# Redesigning a nanobody against a DUF2250 domain, one trial at a time

The target was a DUF2250 domain-containing protein from Thermoprotei, possibly one domain of a longer chain. The binder was a nanobody, a single antibody domain that reaches its target mainly through three loops, CDR1, CDR2 and CDR3.

Target sequence: MNFNYFRDLLKTLKNKEITSEDEKKVVLYFIKNISVGEILALRELEILGVKNPTRTIRSLILKGVLEKGEGCYNLAKDIREELFRLKHRGVIRI

Starting binder sequence: QVQLVEYGGGSVQAGGYLRLSCVASGSISSLFLMGWYRQAPGKERELVASIYMDLGTDYADSVKGRFTISRDNAKNTVYLQMNSLKPEDTAVYYCAADGIFTSRDPYWGQGTQVTVSS

A model of the two together, with the target as the first chain:
């Protein structure tokens, strides 16, 4: 076995061009939580040190990393599917 | 640039324990996929355990329940706690790290020998 289990996830994430430290923090938050109510997400991201969570989330929606739902934000479908494949393999807990 | 240095290898009797450390220097290791590989003489290098940020771990079936990977982001260090060691665990253990957002070029440590005698 090798790092190849993560290859597809890493390729998907690299294609989104996530570059700023605030963007990375937001992505890591949504990888852990998948779907979060809007008010809670903004509050928790401020606690994690994201200076402008609303702007960062909007940027990530435009990059196809996040999706806006009804009163919530979701990790984008292609990223969710890769994470669920890793979960089924027993590699991550989400 | 990231450099990885392994510590904690050595010789131990079967049933014993060891704790390996991998200290990363350079850029932020909290954003990397990190792991431990091992290679016994005449065998291919195999994944032992990996840790994806602080979210998930993966273990080779042969070490599940005996080995635990963890990380301390403040120290840029990844640990491998090895309990209930068996002679089959004898190998050179390598730390590896890979960037998850921007690069697929893995970094490797020099390796540390673990020897388990019966």
């Amino acid at each position: 076995m090798n790092f190849n289990y993560f290859r597809d996830l890493l390729k998907t994430l690299k294609n989104k061009e996530i570059t700023s430290e605030d963007e990375k923090k937001v992505v890591l938050y949504f990888i852990k939580n998948i779907s979060v109510g809007e008010i809670l997400a903004l509050r928790e991201l401020e606690i994690l040190g994201v200076k402008n969570p609303t702007r960062t989330i909007r940027s990530l929606i435009l990059k196809g990393v996040l999706e806006k739902g009804e009163g919530c934000y979701n990790l984008a479908k292609d990223i969710r599917e890769e994470l669920f494949r890793l979960k089924h393999r027993g590699v991550i807990r989400i | 640039q990231v450099q990885l240095v392994e510590y904690g290898g050595g010789s131990v009797q079967a049933g014993g324990y060891l704790r390996l450390s991998c200290v990363a220097s350079g850029s932020i290791s909290s954003l990397f996929l990190m792991g431990w590989y091992r290679q016994a003489p005449g065998k291919e290098r195999e994944l032992v355990a990996s840790i994806y940020m602080d979210l998930g771990t993966d273990y080779a079936d042969s070490v599940k329940g005996r080995f635990t990977i963890s990380r301390d982001n403040a120290k840029n260090t990844v640990y491998l706690q090895m309990n209930s060691l068996k002679p089959e665990d004898t190998a050179v253990y390598y730390c590896a790290a890979d960037g998850i957002f921007t690069s697929r070029d893995p970094y490797w440590g020099q390796g540390t020998q673990v020897t388990v005698s019966s």

Residues are numbered straight along each chain as shown, not by an antibody scheme. Everything here was computed, not measured: a model generated the interfaces, and scoring them gave the predicted effects on binding.

The site was a greasy groove on the target, lined by Phe3, Phe6, Leu9, Leu10, Ile18, Val27 and Leu28, with lysines at its rim and a strand-like tail near Val91. In the starting model, the binder's Leu33 (CDR1) sat on target Phe3 and Phe6, Tyr52 (CDR2) on Phe6 and Leu9, and Phe101 (CDR3) among Ile18, Lys24, Val27 and Leu28. Binder Asp54 formed a salt bridge with target Lys32, and the backbones of binder Thr57 and target Val91 were hydrogen-bonded.

Each trial changed the best design so far, which I'll call the parent.

## Trial 1: Asp98→Asn + Arg104→Ser

Both residues sat in CDR3. Asp98 only grazed the target's Leu10, and Arg104 had no lasting contact. With both mutations swapped in, the binder was predicted to end up binding about as well as the parent, so the parent stayed. Asn98 now rested on target Phe3, but the whole pose shifted: the binder's Tyr52 left Leu9 and met Val91 instead. Contacts gained and lost may simply have offset each other.

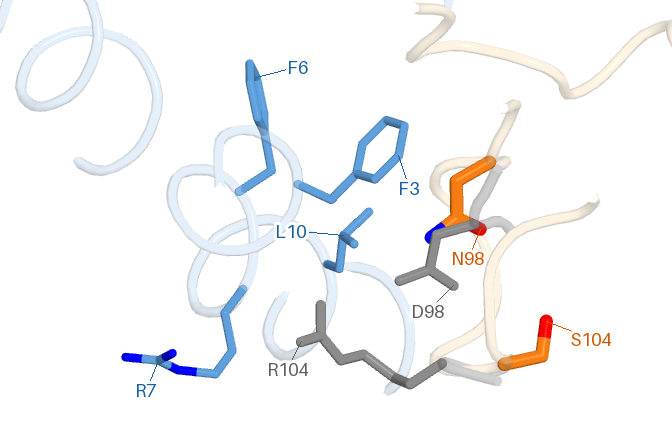
Asp98→Asn + Arg104→Ser in close-up, with the old side chains gray, the new ones orange and target residues Phe3, Phe6, Arg7 and Leu10 blue. Only one of the repeated predictions is pictured each time, with dashes for its possible hydrogen bonds; the text counts only contacts that most of the models share.

## Trial 2: Leu55→Ile + Gly99→Asp

Leu55, in CDR2, lightly touched target Ile31 and Arg93. Gly99, in CDR3, touched nothing steadily. Versus the parent, the double mutant was predicted to bind better, and it became the new parent. Ile55 packed against target Lys32 and Ile92, and its backbone hydrogen-bonded with that of Arg93. Asp99 came loosely near Lys14 and Lys24, where its negative charge should be welcome. The pair was not separated, so neither mutation can claim the gain.

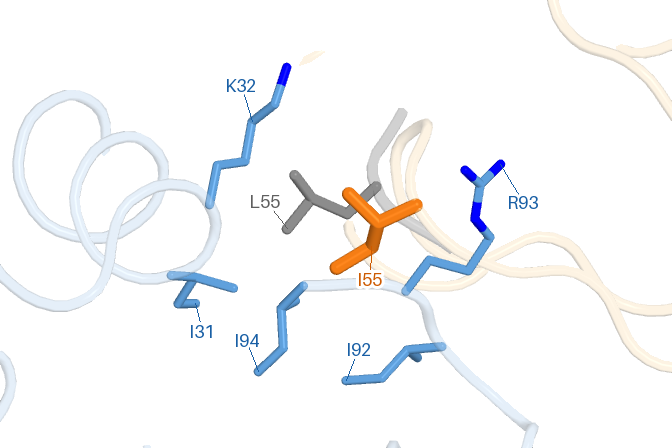
Leu55→Ile in close-up, with target residues Ile31, Lys32, Ile92, Arg93 and Ile94.

## Trial 3: Tyr52→Phe + Ile55→Gly

Both positions were in CDR2. Tyr52 packed on target Phe6, Leu9 and Leu83, while Ile55 held Lys32, Ile92 and the backbone pairing with Arg93. In this binder, the two mutations together were predicted to reduce binding sharply, and the parent stayed. The model could not place the new interface reliably, so there were no new contacts to read. Glycine has no side chain to cover Ile92, which may have contributed.

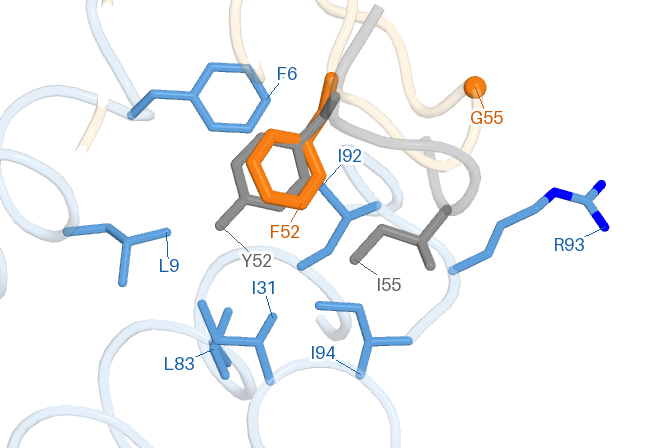
Tyr52→Phe + Ile55→Gly in close-up, with target residues Phe6, Leu9, Ile31, Leu83, Ile92, Arg93 and Ile94.

## Trial 4: Tyr52→Asp + Ala97→Phe

Tyr52 was still packed on target Phe6, Leu9 and Leu83. Ala97, in CDR3, had no steady contact. The variant's affinity for the target was estimated to be far lower than the parent's, and the parent stayed. Again the model offered no trustworthy placement. A likely factor is that aspartate put a small, charged group where an aromatic ring had covered greasy residues, though Phe97 may share the blame.

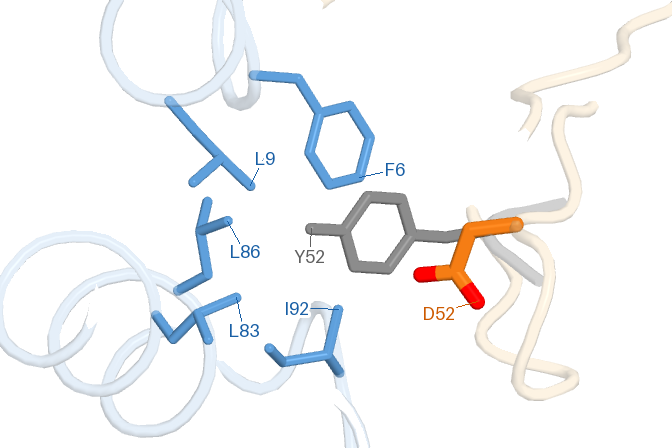
Tyr52→Asp in close-up, the variant laid onto the earlier design's pose, with target residues Phe6, Leu9, Leu83, Leu86 and Ile92.

## Trial 5: Ser30→Arg

Ser30, in CDR1, brushed the target's Leu28. After this mutation, the binder was expected to show a loss in affinity relative to the parent, which stayed. Arg30 found no lasting partner on the target, and Tyr52 lost its packing on Leu83. The long, charged side chain seems to have brought nothing to pay for that lost contact.

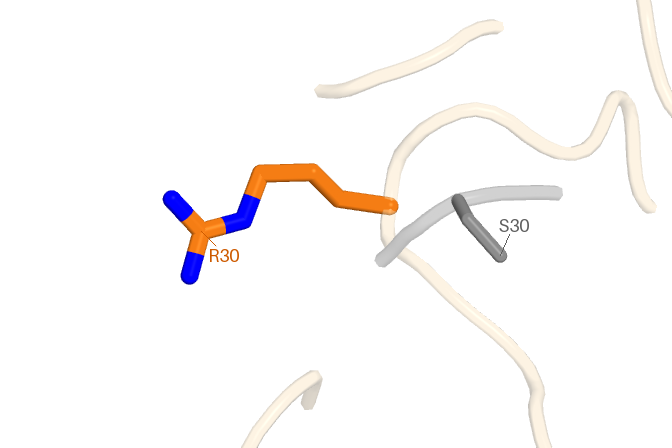
Ser30→Arg in close-up, the old binder laid onto the new pose, with no target residue close enough to be drawn.

## Trial 6: Ile55→Phe + Thr102→Arg

Ile55 packed on target Lys32 and Ile92 and paired with Arg93 through its backbone. Thr102, in CDR3, used its own backbone to hydrogen-bond with Lys14. Swap in both mutations and the predicted result was a weaker binder; the parent stayed. The new interface could not be modelled with confidence. Arg102 brought positive charge towards a lysine, and Phe55 was bulkier than isoleucine; either could have hurt.

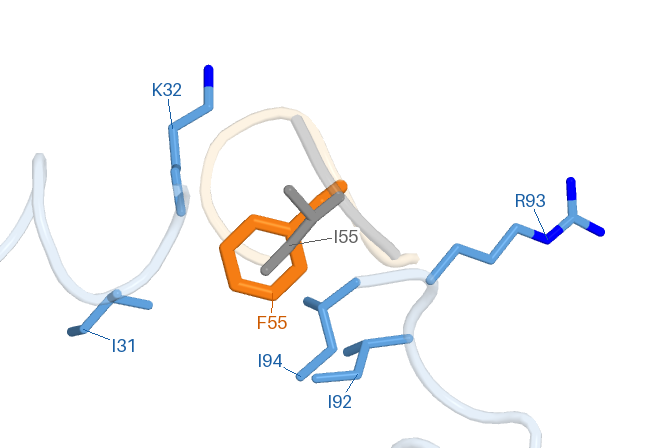
Ile55→Phe in close-up, with target residues Ile31, Lys32, Ile92, Arg93 and Ile94.

## Trial 7: Tyr52→Phe

Here was Tyr52 again, on target Phe6, Leu9 and Leu83, this time changed alone. Versus the parent, the mutant was predicted to bind better, and it became the new parent. Phe52 kept Phe6 and Leu9 but gave up Leu83. Elsewhere, the binder's Asp98 gained packing on Phe3 and Trp108 on Met1. Losing a polar hydroxyl probably suits such greasy surroundings. This trial started from the same parent as trial 3, so it also points to Gly55 as the damaging half of that pair.

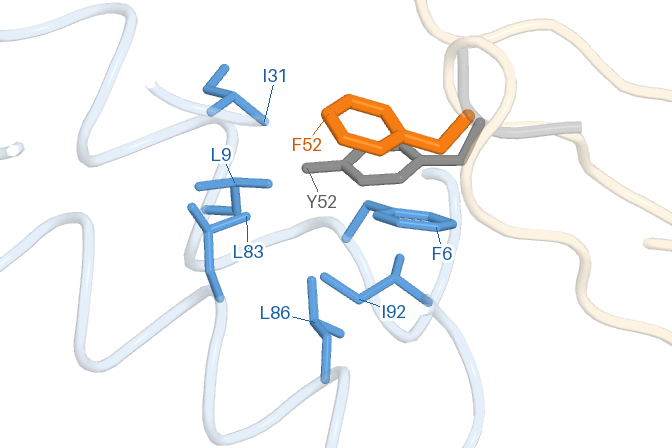
Tyr52→Phe in close-up, with target residues Phe6, Leu9, Ile31, Leu83, Leu86 and Ile92.

## Trial 8: Met53→Leu

Met53, in CDR2, lay across target Leu28, Ile31 and Lys32. In this binder, the mutation was predicted to reduce binding, and the parent stayed. Leu53 kept only Leu28, and the binder's Asp98 came off Phe3. Leucine is just as greasy but shorter than methionine, so reach is the likely difference.

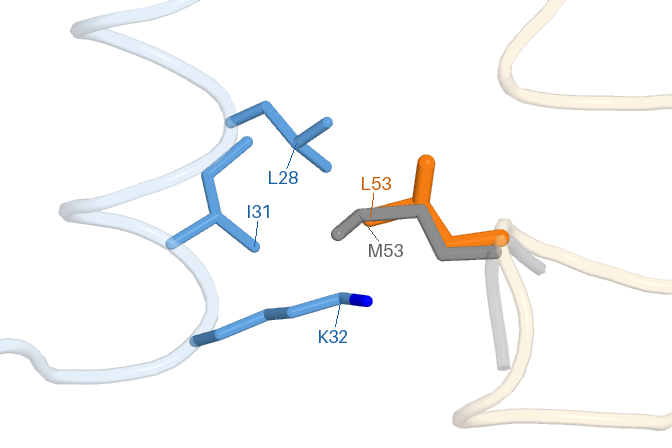
Met53→Leu in close-up, with target residues Leu28, Ile31 and Lys32.

## Trial 9: Ser30→Arg + Ser103→Asn

Ser30 now brushed target Lys24, and Ser103, in CDR3, brushed Lys14. The double mutant's affinity for the target was estimated to be higher than the parent's, so it became the new parent. Yet Arg30 again had no steady contact, Asn103 touched Lys14 as lightly as before, and Asp98 lost Phe3. The contacts do not explain the gain. Arg30 had lost ground alone in trial 5, but that parent still carried Tyr52, so the credit remains unassigned.

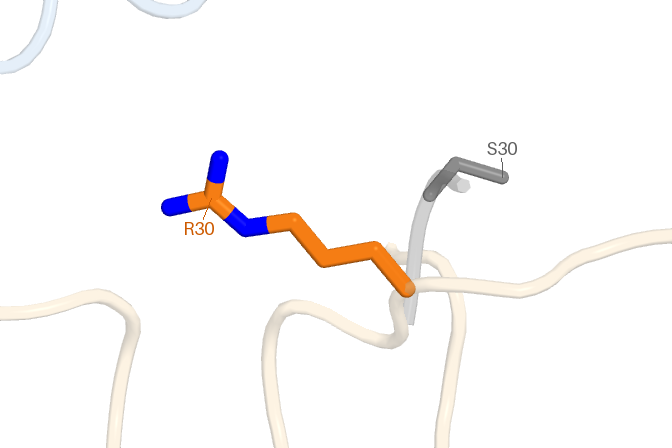
Ser30→Arg in close-up, the old binder laid onto the new pose, with no target residue close enough to be drawn.

## Trial 10: Gly35→Phe + Ile100→Val

Gly35, in CDR1, skimmed target Phe3. Ile100, in CDR3, packed on Leu10 and Leu13. After the two mutations, the binder was expected to show rough parity in affinity with the parent, which stayed. Val100 kept both leucines, as a slightly smaller greasy side chain plausibly could. Phe35 merely skimmed Asn4, while Leu33 lost Phe3 and the Tyr37 side chain lost its hydrogen bond to the backbone of Asn2.

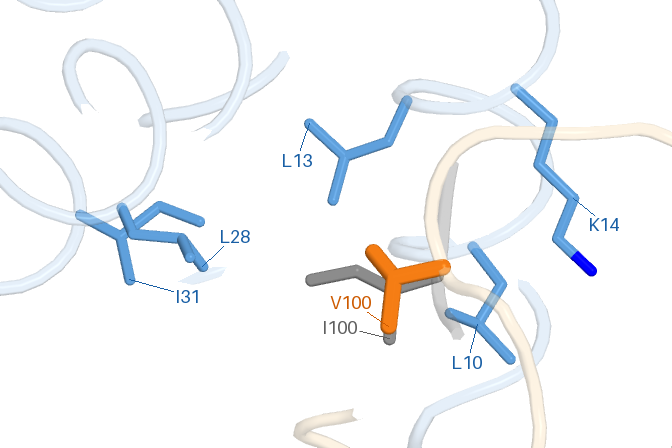
Ile100→Val in close-up, with target residues Leu10, Leu13, Lys14, Leu28 and Ile31.

## Trial 11: Leu33→Arg

Leu33, in CDR1, was buried against target Phe3, Phe6 and Leu10. Swap in arginine and the binder was predicted to end up far weaker; the parent stayed. Arg33 held on to Phe6 alone, and contacts made by Phe32, Tyr37 and Asp58 disappeared too. A positive charge among greasy side chains is the likely problem.

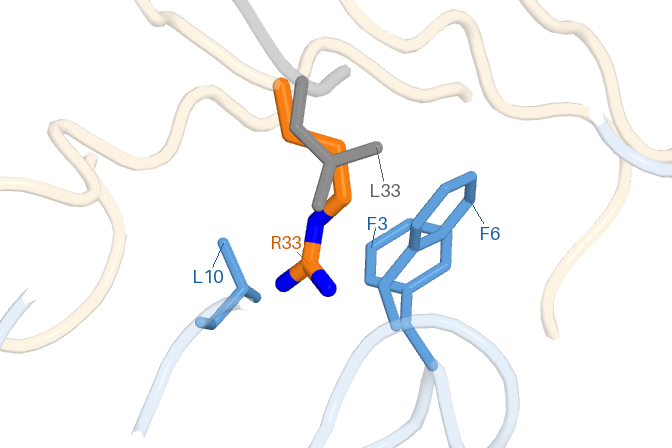
Leu33→Arg in close-up, with target residues Phe3, Phe6 and Leu10.

## Trial 12: Pro106→Lys

Pro106, late in CDR3, had no steady contact with the target. Versus the parent, the mutant was predicted to bind worse, and the parent stayed. Lys106 actually gained packing on target Met1 and Phe3, so the contacts do not explain the loss. Added contact is not always added affinity.

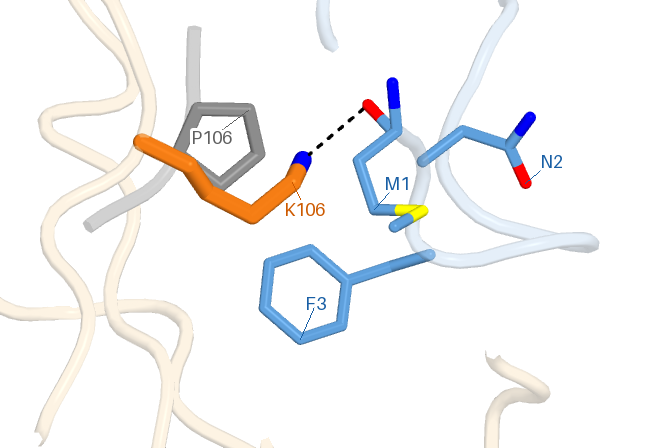
Pro106→Lys in close-up, with target residues Met1, Asn2 and Phe3.

## Trial 13: Leu31→Ile + Ile55→Phe

Leu31, in CDR1, touched nothing steadily. Ile55 still held target Lys32, Ile92 and the backbone pairing with Arg93. In this binder, the two mutations were predicted to reduce binding greatly, and the parent stayed. Phe55 kept Ile92 but lost Lys32 and the backbone pairing, while Ile31 remained without contact. The larger ring may fit poorly beside the target's tail, though the pair was not separated.

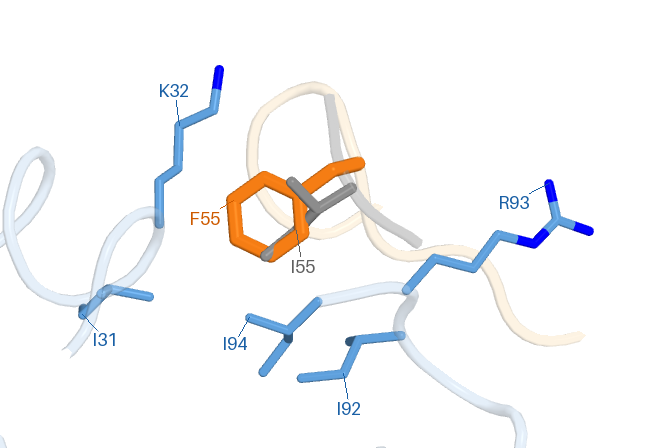
Ile55→Phe in close-up, with target residues Ile31, Lys32, Ile92, Arg93 and Ile94.

## Trial 14: Phe52→Val

Phe52 now covered target Phe6, Ile31 and Ile92. The mutant's affinity for the target was estimated to be far lower than the parent's, and the parent stayed. Val52 reached only Phe6, and the neighbouring Phe32 lost Leu28. Valine is greasy too, so size, and perhaps the aromatic ring, appears to matter here.

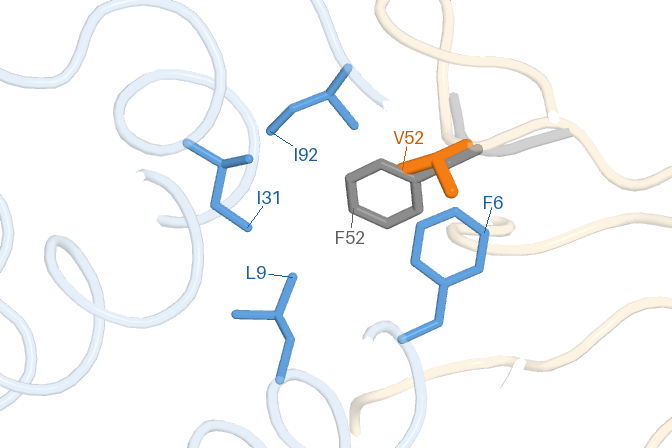
Phe52→Val in close-up, with target residues Phe6, Leu9, Ile31 and Ile92.

## Trial 15: Ile55→Leu + Arg104→Lys

Ile55 had its usual partners, target Lys32, Ile92 and Arg93, and Arg104 grazed Lys14. After these mutations, the binder was expected to show a large loss in affinity relative to the parent, which stayed. Leu55 kept Ile92 and the backbone pairing, gained Ile94 and lost Lys32; Lys104 still grazed Lys14. Asp58 also lost Val91. Such modest changes do not account for so large a drop.

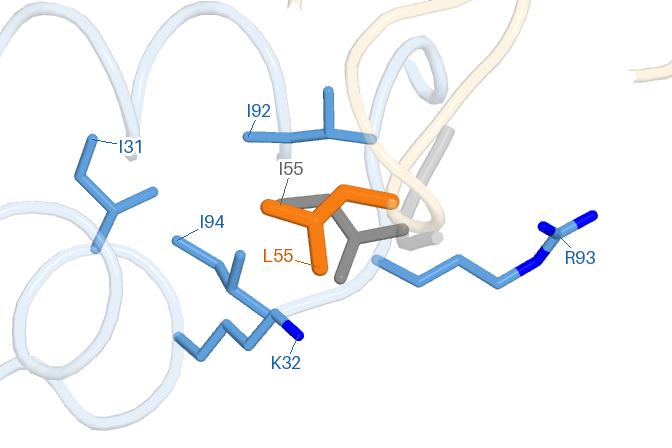
Ile55→Leu in close-up, with target residues Ile31, Lys32, Ile92, Arg93 and Ile94.

## Trial 16: Leu31→Asp

Leu31 still had no steady contact with the target. Swap in aspartate and the binder was predicted to end up stronger than the parent, whose place it took. The contacts leave this puzzling. Asp31 sat near the target's Glu21, a like charge, and packing by Phe32, Leu33 and Asp58 was lost. The one gain was a hydrogen bond from the backbone of Asp99 to Lys14.

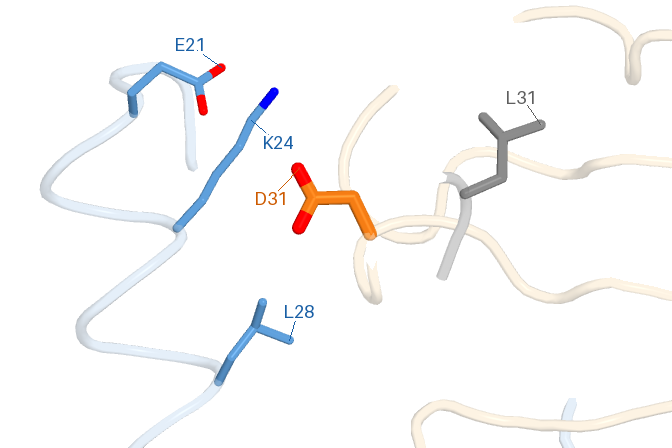
Leu31→Asp in close-up, the old binder laid onto the new pose, with target residues Glu21, Lys24 and Leu28.

## Trial 17: Asp54→Gly + Thr57→Ser

Both residues were in CDR2: Asp54 in its salt bridge with target Lys32, Thr57 in its backbone pairing with Val91. Versus the parent, the double mutant was predicted to bind worse, and the parent stayed. Ser57 kept the backbone pairing, but Gly54 had no side chain with which to hold Lys32. The lost salt bridge is the likelier cause, though the mutations were not tested apart.

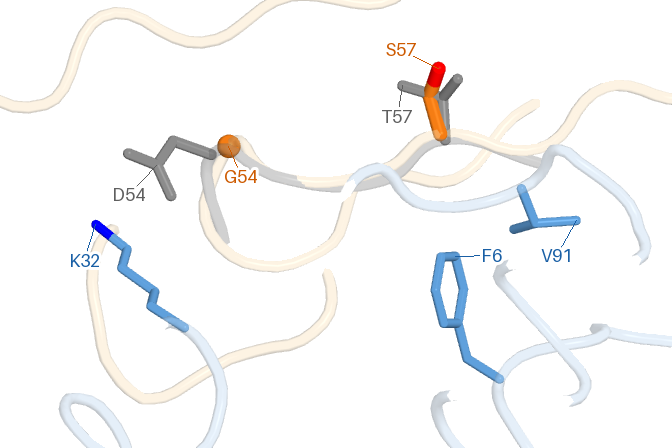
Thr57→Ser + Asp54→Gly in close-up, with target residues Phe6, Lys32 and Val91.

## The final design

The best design was the one from trial 16, predicted to bind far better than the start. It carried Ser30→Arg, Leu31→Asp, Tyr52→Phe, Leu55→Ile, Gly99→Asp and Ser103→Asn.

Final binder sequence: QVQLVEYGGGSVQAGGYLRLSCVASGSISRDFLMGWYRQAPGKERELVASIFMDIGTDYADSVKGRFTISRDNAKNTVYLQMNSLKPEDTAVYYCAADDIFTNRDPYWGQGTQVTVSS

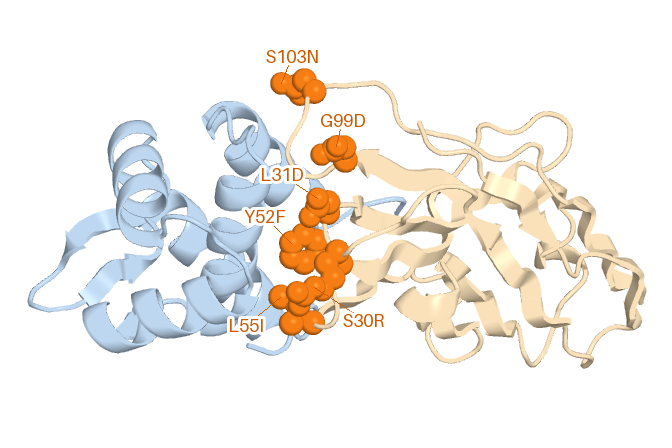
The whole final complex, with the target pale blue, the binder pale orange and the side chains that differ from the start as orange spheres.

## What this target wants from a binder

The predictions favored a greasy centre with a charged rim. Position 52 called for a large aromatic without a polar group: phenylalanine beat tyrosine, and valine fell far behind. Position 33 needed a greasy side chain against Phe6 and Leu10, and arginine there was costly. Methionine at 53 outdid the shorter leucine. At 100, valine seemed to serve about as well as isoleucine, while Phe101 filled its pocket untested.

Isoleucine looked best at 55, beside Lys32 and Ile92. Glycine, phenylalanine and leucine all appeared in weaker variants, but always with a partner mutation, so that preference is strong only for isoleucine over glycine.

At the rim, the target's lysines favored negative charge. Asp54 bridged Lys32, and in the final model Asp98 bridged Lys14, although Asn98 had cost nothing noticeable in the starting design. Asp31 helped for reasons the contacts do not show, and the value of Arg30 remains unsettled.

The predictions advise against charge in the greasy groove, against trimming the side chains that fill it, and against replacing Pro106 with lysine merely to gain contacts.